The target was a rhodanese-like domain-containing protein from Lacticaseibacillus.

Target sequence: MTRRYKQYGGEIDGAQFEETMRKAQVIDLRESRDFHKSHVMGARNVPYSQFKEKIVGLRKDLPIYMYDMTGAVSLRAARRFQKAGFTQIYWLKNGFDQWSGKTKSDRH

Starting nanobody binder, numbered sequentially: QVQLQESGGGLVQAGGSLRLSCAASGTIVSKNAMGWYRQAPGKERELVAGILERGLTAYADSVKGRFTISRDNAKNTVYLQMNSLKPEDTAVYYCAVDPDDDDDDDPFKMYWGQGTQVTVSS

Structure prediction before any mutation:
Amino acid sequence: MTRRYKQYGGEIDGAQFEETMRKAQVIDLRESRDFHKSHVMGARNVPYSQFKEKIVGLRKDLPIYMYDMTGAVSLRAARRFQKAGFTQIYWLKNGFDQWSGKTKSDRH
Amino acid sequence: QVQLQESGGGLVQAGGSLRLSCAASGTIVSKNAMGWYRQAPGKERELVAGILERGLTAYADSVKGRFTISRDNAKNTVYLQMNSLKPEDTAVYYCAVDPDDDDDDDPFKMYWGQGTQVTVSS
């Protein structure tokens, strides 16, 4: 997993993401409305639009497992995590749109 | 002042190739994150390929194996080699810089070129 990614981590598929995510900080980069409708079980919402503000409480010694809707902002978010001092940064291939694992809804 | 000038677009038959160029000034391509984006009519602009400061690249799944991003640091230029073109690659292609400077809280801020049209006929 980490051996092919030197600076910003890397893309991982849904099966590996689900298998290993319990050891990581699972980050949903989508806006809060999308997060509350449905998100990966155990995810924390860090909207990319509020990235600098919302990452303050994250542990830099633990892996980041992040996703957005389709993967569109994942490389940019990875760059920003690395600049903030995070060193283990992974993102979900094809985003939440193709996630087949467990989900949660915060509606009501 | 960052300026990006794309060239190399045009009309090409399906299966053909094009090479897009992005000449940059006011920024150094080897010291910034650079990217190619595209926007088809009625669709949102999407990342096609990116290259980071230290050379790590990323591609949209729809173009992997067909498109290659590269740069020529001596010419301060970024390229997109597009092979095996398909009608669904038809779009305006934009060169972009991710500035991510410490004084700006907008993580969506990008410097954009004017765009170059790529049209792939069947």

All structures and effects on binding were computed from predictions of the interface, and none was measured.

## Variant 1: A58G

The starting design, as the current lead, was predicted to bind far better than A58G. Binder A58 in CDR2 had rested against target L75, and the variant could not be placed reliably on the target. Glycine removes the methyl group and loosens the backbone, either of which may have destabilized this hydrophobic contact.

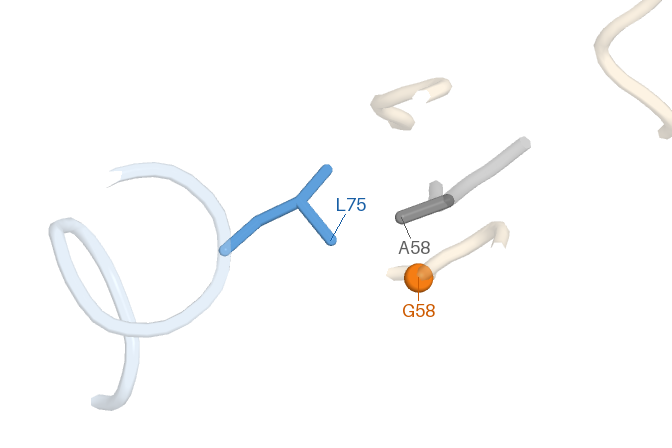
A58G beside target L75, with the old side chain in gray, the new residue in orange and the target in blue. These views use one predicted model apiece and draw its polar contacts as dashes; the text counts only contacts that most of the models share.

## Variant 2: F108D

When introduced into CDR3, F108D severely impaired predicted binding. The binder's phenylalanine had lain against target Y48 and S49, whereas no dependable complex emerged with aspartate. A short, charged side chain was probably a poor substitute for an aromatic ring beside the tyrosine.

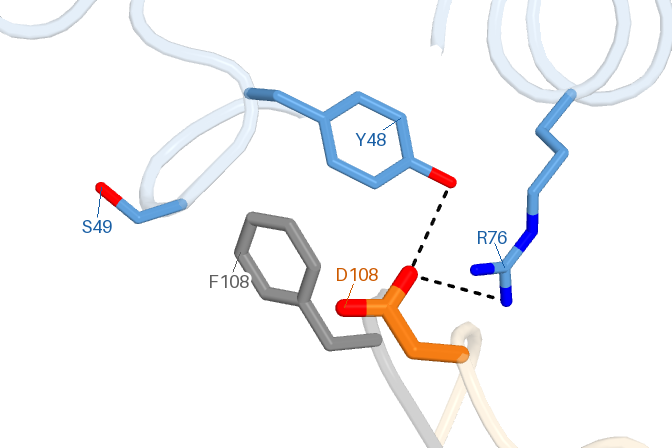
F108D with target Y48, S49 and R76.

## Variant 3: L52G+L56V+F108L

The expected effect of L52G+L56V+F108L was much weaker binding. In the current lead, CDR2 residues L52 and L56 touched target L75 and Y8, respectively, and binder F108 met target Y48 and S49. The variant's binding mode was uncertain. Every mutation shrank a hydrophobic side chain, suggesting lost packing, but their effects could not be separated.

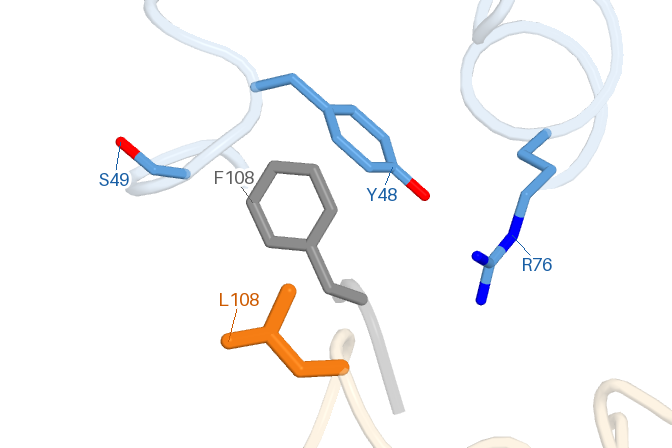
F108L with target Y48, S49 and R76, the variant superposed on the earlier design's pose.

## Variant 4: P107Y

P107Y was predicted to fall far behind the current lead. Binder P107 in CDR3 had nestled against target Y48 and S49, with backbone hydrogen bonds to target Y48, R76 and R80. Tyrosine gave no reliable model of the complex, possibly because its bulky ring was hard to accommodate there.

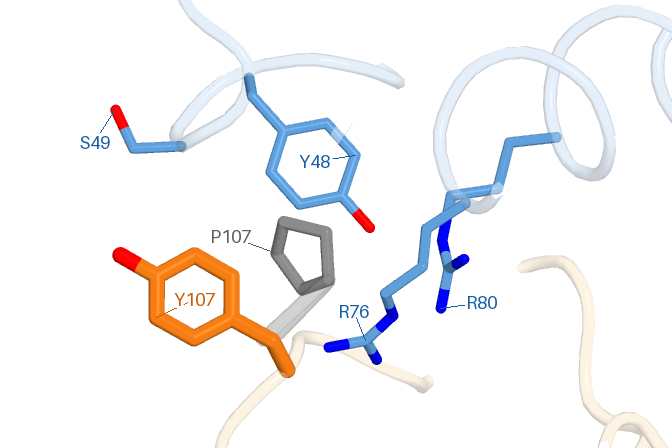
P107Y overlaid on the earlier design's pose, with target Y48, S49, R76 and R80.

## Variant 5: E53D+D98V+P107L

Against E53D+D98V+P107L, the current lead remained by far the better predicted binder. Binder E53 in CDR2 had formed a salt bridge with target R79, and binder D98 in CDR3 had paired with target R76, R79 and R80. The variant had no trustworthy placement. Removing an acid from this arginine cluster was a plausible cause, although the shorter acid at 53 and the loss of the proline were not tested separately here.

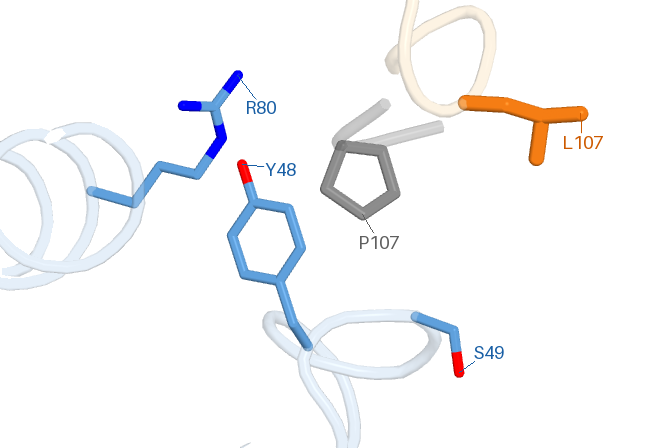
P107L with target Y48, S49 and R80, the variant overlaid on the earlier design's pose.

## Variant 6: P107H

Introducing P107H greatly weakened modelled binding. As with tyrosine, the complex was too uncertain to show what became of the proline's packing and backbone hydrogen bonds. Together, the two results suggested that aromatic rings suited this binder position poorly.

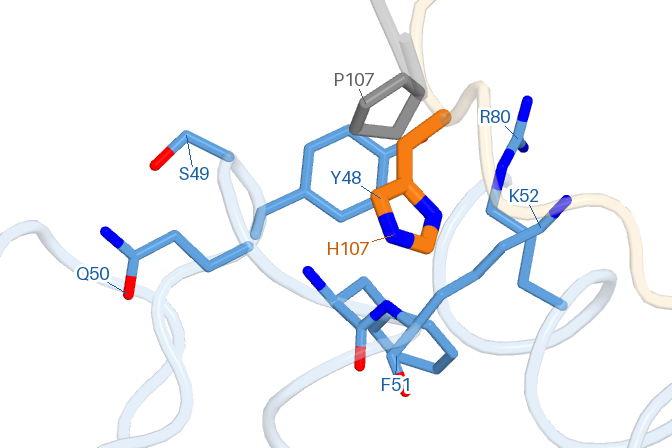
P107H superposed on the earlier design's pose, with target Y48, S49, Q50, F51, K52 and R80.

## Variant 7: R54S

The predicted effect of R54S was much stronger binding, and the variant became the current lead. Binder R54 in CDR2 had only grazed target Q7, whereas serine formed a hydrogen bond with target Q82. Elsewhere, binder N32 gained a hydrogen bond to target R79, and binder L52 gained contact with target A78. Replacing a long, positive side chain with a small polar one may have let the binder settle against this basic helix.

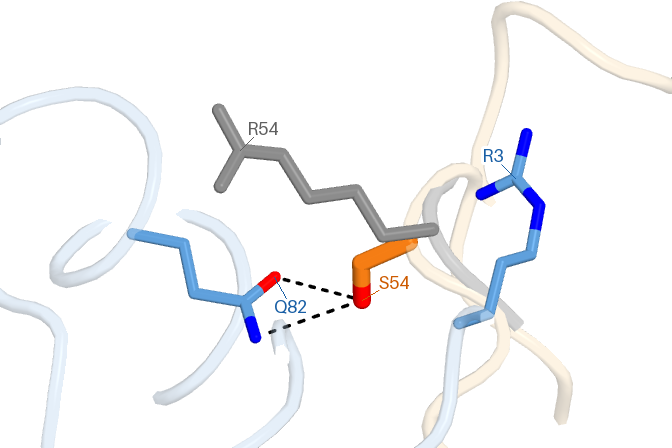
R54S with target R3 and Q82, the old binder superposed on the new pose.

## Variant 8: L52I

L52I came out ahead of the current lead in the predictions and was carried forward with R54S. Binder L52 had contacted target L75, A78 and R79, and isoleucine retained L75 and R79. Branching nearer the backbone may have fitted the helix surface better, but the contacts alone did not explain the gain.

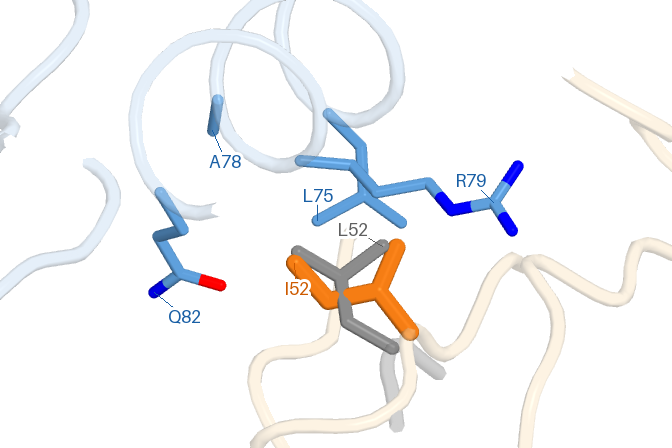
L52I with target L75, A78, R79 and Q82.

## Variant 9: P107I

The current lead was expected to remain a better binder than P107I. Isoleucine still leaned on target Y48 and R80 and kept the backbone hydrogen bond to target R76. It lost the proline's hydrogen bonds to Y48 and R80 and its contact with target S49. A new backbone hydrogen bond between binder F108 and target R76 apparently did not compensate.

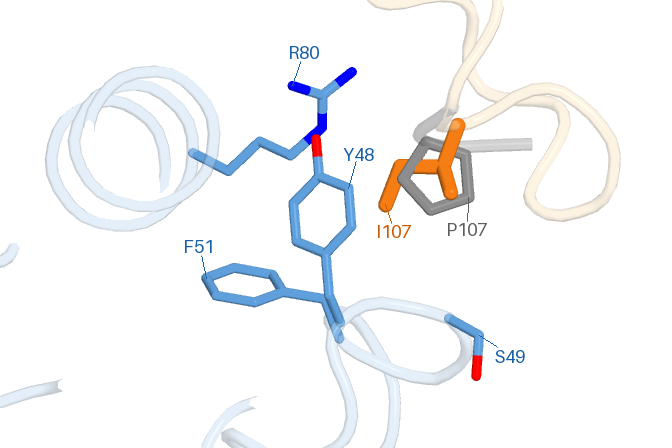
P107I with target Y48, S49, F51 and R80.

## Variant 10: A33G+E53D+D105Q

When introduced together, A33G+E53D+D105Q improved predicted binding, and all three mutations joined the current lead. Glycine at CDR1 position 33 only brushed target R79, where alanine had packed against it. Binder D53 kept the salt bridge to R79 without glutamate's packing, and Q105 in CDR3 gave up a marginal contact with target K52.

Elsewhere, binder I52 reached target A78, and binder F108 gained a backbone hydrogen bond to target R76. Binder D100 gained a salt bridge to R79 while ceasing to pack against target K83. Smaller neighbors may have let R79 engage CDR3 differently, but no single mutation could be credited.

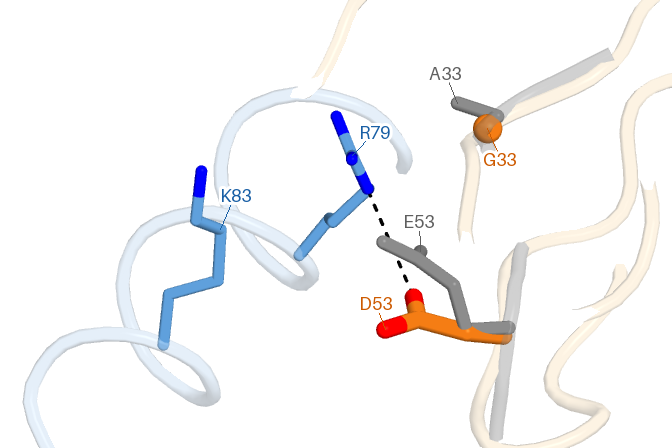
E53D and A33G with target R79 and K83.

## Variant 11: D98P+P99T+D100S

The computed effect of D98P+P99T+D100S was much weaker binding. In CDR3, P98 still touched target R76 but lost the salt bridges to target R76 and R80 and the backbone hydrogen bond to target R79. Binder T99 lost a glancing contact with R79, and binder S100 lost the salt bridges to target R79 and K83.

Binder P107 also lost its hydrogen bonds to target Y48 and R80 and its contact with target S49. Although binder D101 picked up a salt bridge to R79, the combination probably both weakened charge pairing and distorted the loop.

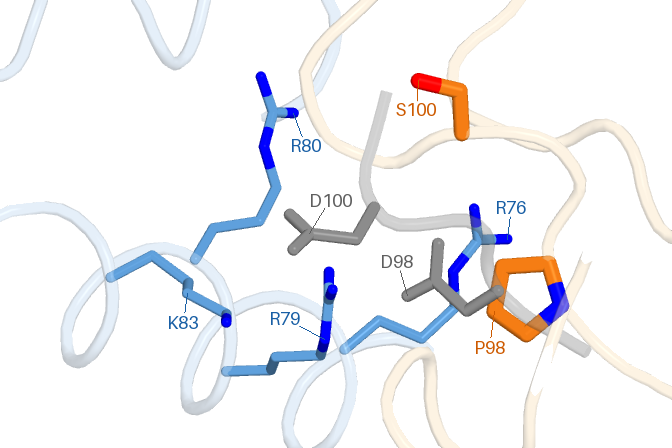
D98P and D100S with target R76, R79, R80 and K83.

## Variant 12: I52T+D98E+P107L

I52T+D98E+P107L was expected to finish far behind the current lead. Binder T52 kept target L75 and R79 but lost A78. Binder E98 formed salt bridges with target R76, R79 and R80 but lacked the backbone hydrogen bond to R79. Binder L107 preserved the proline's backbone hydrogen bonds and its packing with target Y48, while exchanging target S49 for F51 and R80.

With so much retained, the contacts did not readily explain the size of the loss. A polar threonine beside L75 or a longer acid at 98 may have contributed.

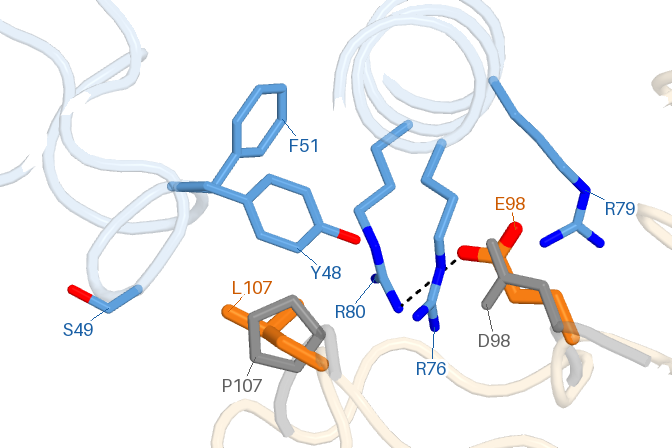
P107L and D98E with target Y48, S49, F51, R76, R79 and R80.

## Variant 13: D53Q+L56I+D102Q

Compared with D53Q+L56I+D102Q, the current lead was modelled as much the better binder. Binder Q53 replaced the salt bridge to target R79 with a hydrogen bond, and Q102 in CDR3 lost the salt bridge to target K83. Binder I56 stayed against target W91 but shifted from target G9 to Y8. Neutralizing acids that faced the basic helix was a likely cause, though the change at 56 could not be excluded.

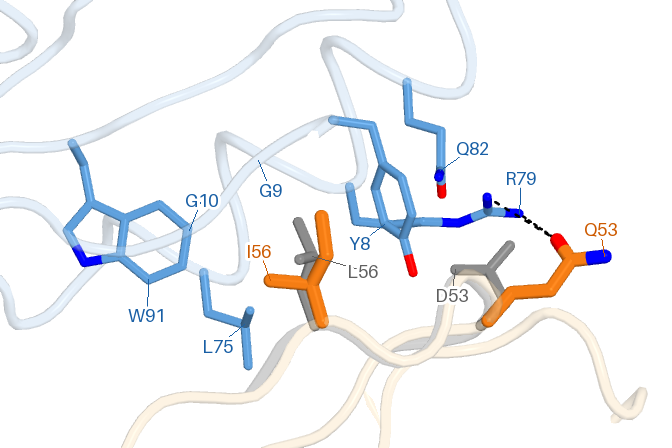
L56I and D53Q with nearby target residues, including Y8, G9, R79 and W91.

## Variant 14: S54I+L56A+P99Y

Introducing S54I+L56A+P99Y sharply impaired predicted binding. In the current lead, binder S54 hydrogen-bonded to target Q82, binder L56 lay against target G9 and W91, and binder P99 skimmed target R79. No credible arrangement was found for the variant. Isoleucine lacks serine's hydroxyl, alanine offers less hydrophobic surface, and tyrosine could reshape CDR3, so any of them may have mattered.

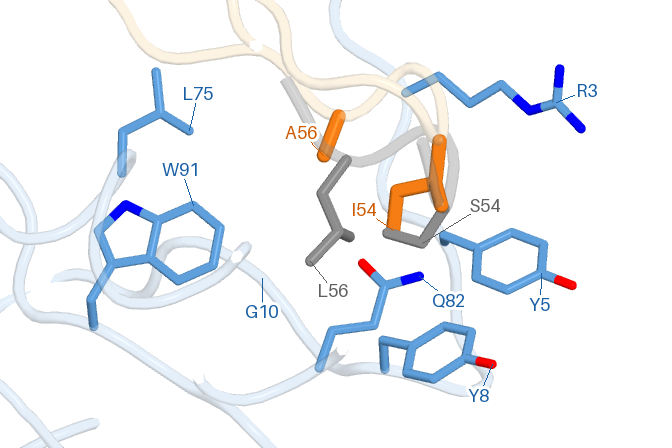
L56A and S54I with nearby target residues, including Y8, L75, Q82 and W91.

## Variant 15: N32S+D98G+K109L

The expected result of N32S+D98G+K109L was a large drop in binding. Binder N32 in CDR1 by then touched target R79 only lightly, and binder K109 in CDR3 made a backbone hydrogen bond to target R76. The variant could not be positioned with confidence. Loss of the salt bridges from binder D98 to target R76 and R80 was the most plausible explanation, but D98G was not tested alone.

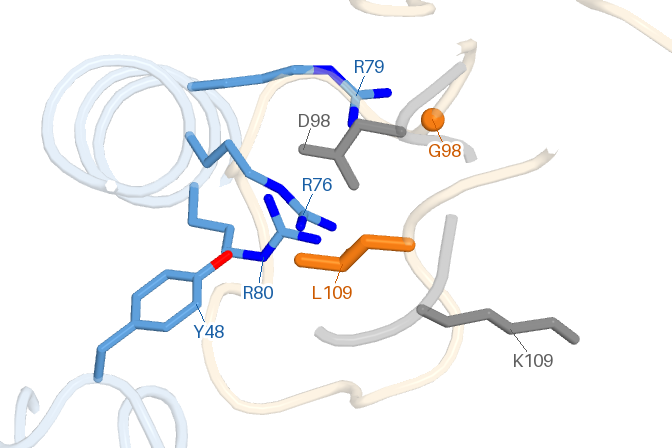
D98G and K109L with target Y48, R76, R79 and R80, the variant overlaid on the earlier design's pose.

## Variant 16: P107I

Tested again, now alongside A33G+E53D+D105Q, P107I came out about level with the current lead in predicted binding and was not adopted. Isoleucine kept the backbone hydrogen bonds to target Y48 and R76 but lost that to target R80, and its side chain met Y48 and R80 instead of Y48 and S49. The hydrogen bond to Y48 had been lost in variant 9, so its survival may explain the better tolerance here.

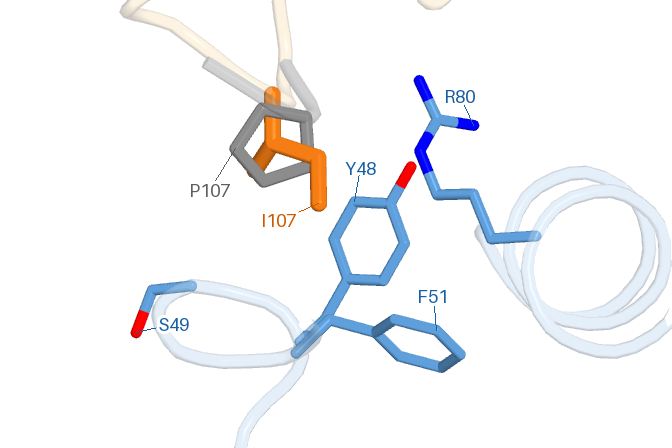
P107I beside target Y48, S49, F51 and R80.

## Final design and target preferences

The best design overall was variant 10, which carried A33G+L52I+E53D+R54S+D105Q. It was predicted to bind far better than the starting nanobody, and its interface was modelled with confidence.

Final sequence: QVQLQESGGGLVQAGGSLRLSCAASGTIVSKNGMGWYRQAPGKERELVAGIIDSGLTAYADSVKGRFTISRDNAKNTVYLQMNSLKPEDTAVYYCAVDPDDDDDQDPFKMYWGQGTQVTVSS

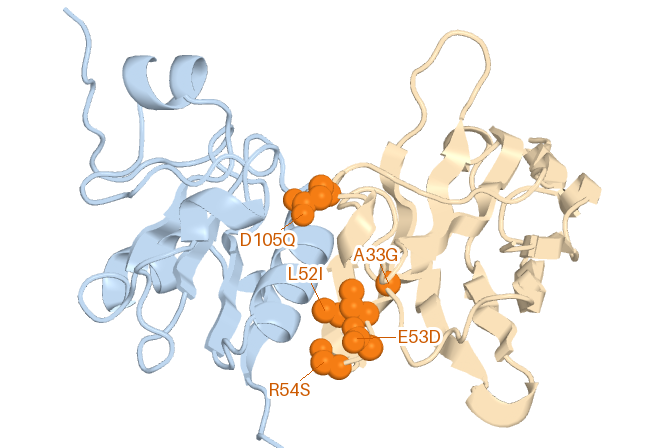
The whole final complex, with the target in pale blue, the binder in pale orange and the side chains that differ from the start as orange spheres.

The predictions favored a binder that surrounded the target's basic helix with acids. Aspartates at binder positions 53, 98, 100 and 102 together paired with target R76, R79, R80 and K83. Every variant that neutralized any of them fared much worse, although always alongside other mutations. Binder framework residue K64 added a salt bridge to target E11 but lay near the like charge of target K93, and it was never varied.

In CDR2, the predictions favored a small polar side chain at 54, where serine reached target Q82 and gave the only large gain. They also favored hydrophobic packing, with isoleucine at 52 and alanine at 58 against target L75, and leucine at 56 against target G9 and W91. In CDR3, P107 and the aromatic F108 covered target Y48 and S49, binder residues 107 to 109 made backbone hydrogen bonds with target R76, and binder M110 lay against that arginine.

The clearest things to avoid in the binder were arginine at 54, glycine at 58, aspartate at 108, and tyrosine or histidine at 107. Isoleucine at 107 at best matched proline in predicted binding, and its effect depended on the surrounding sequence.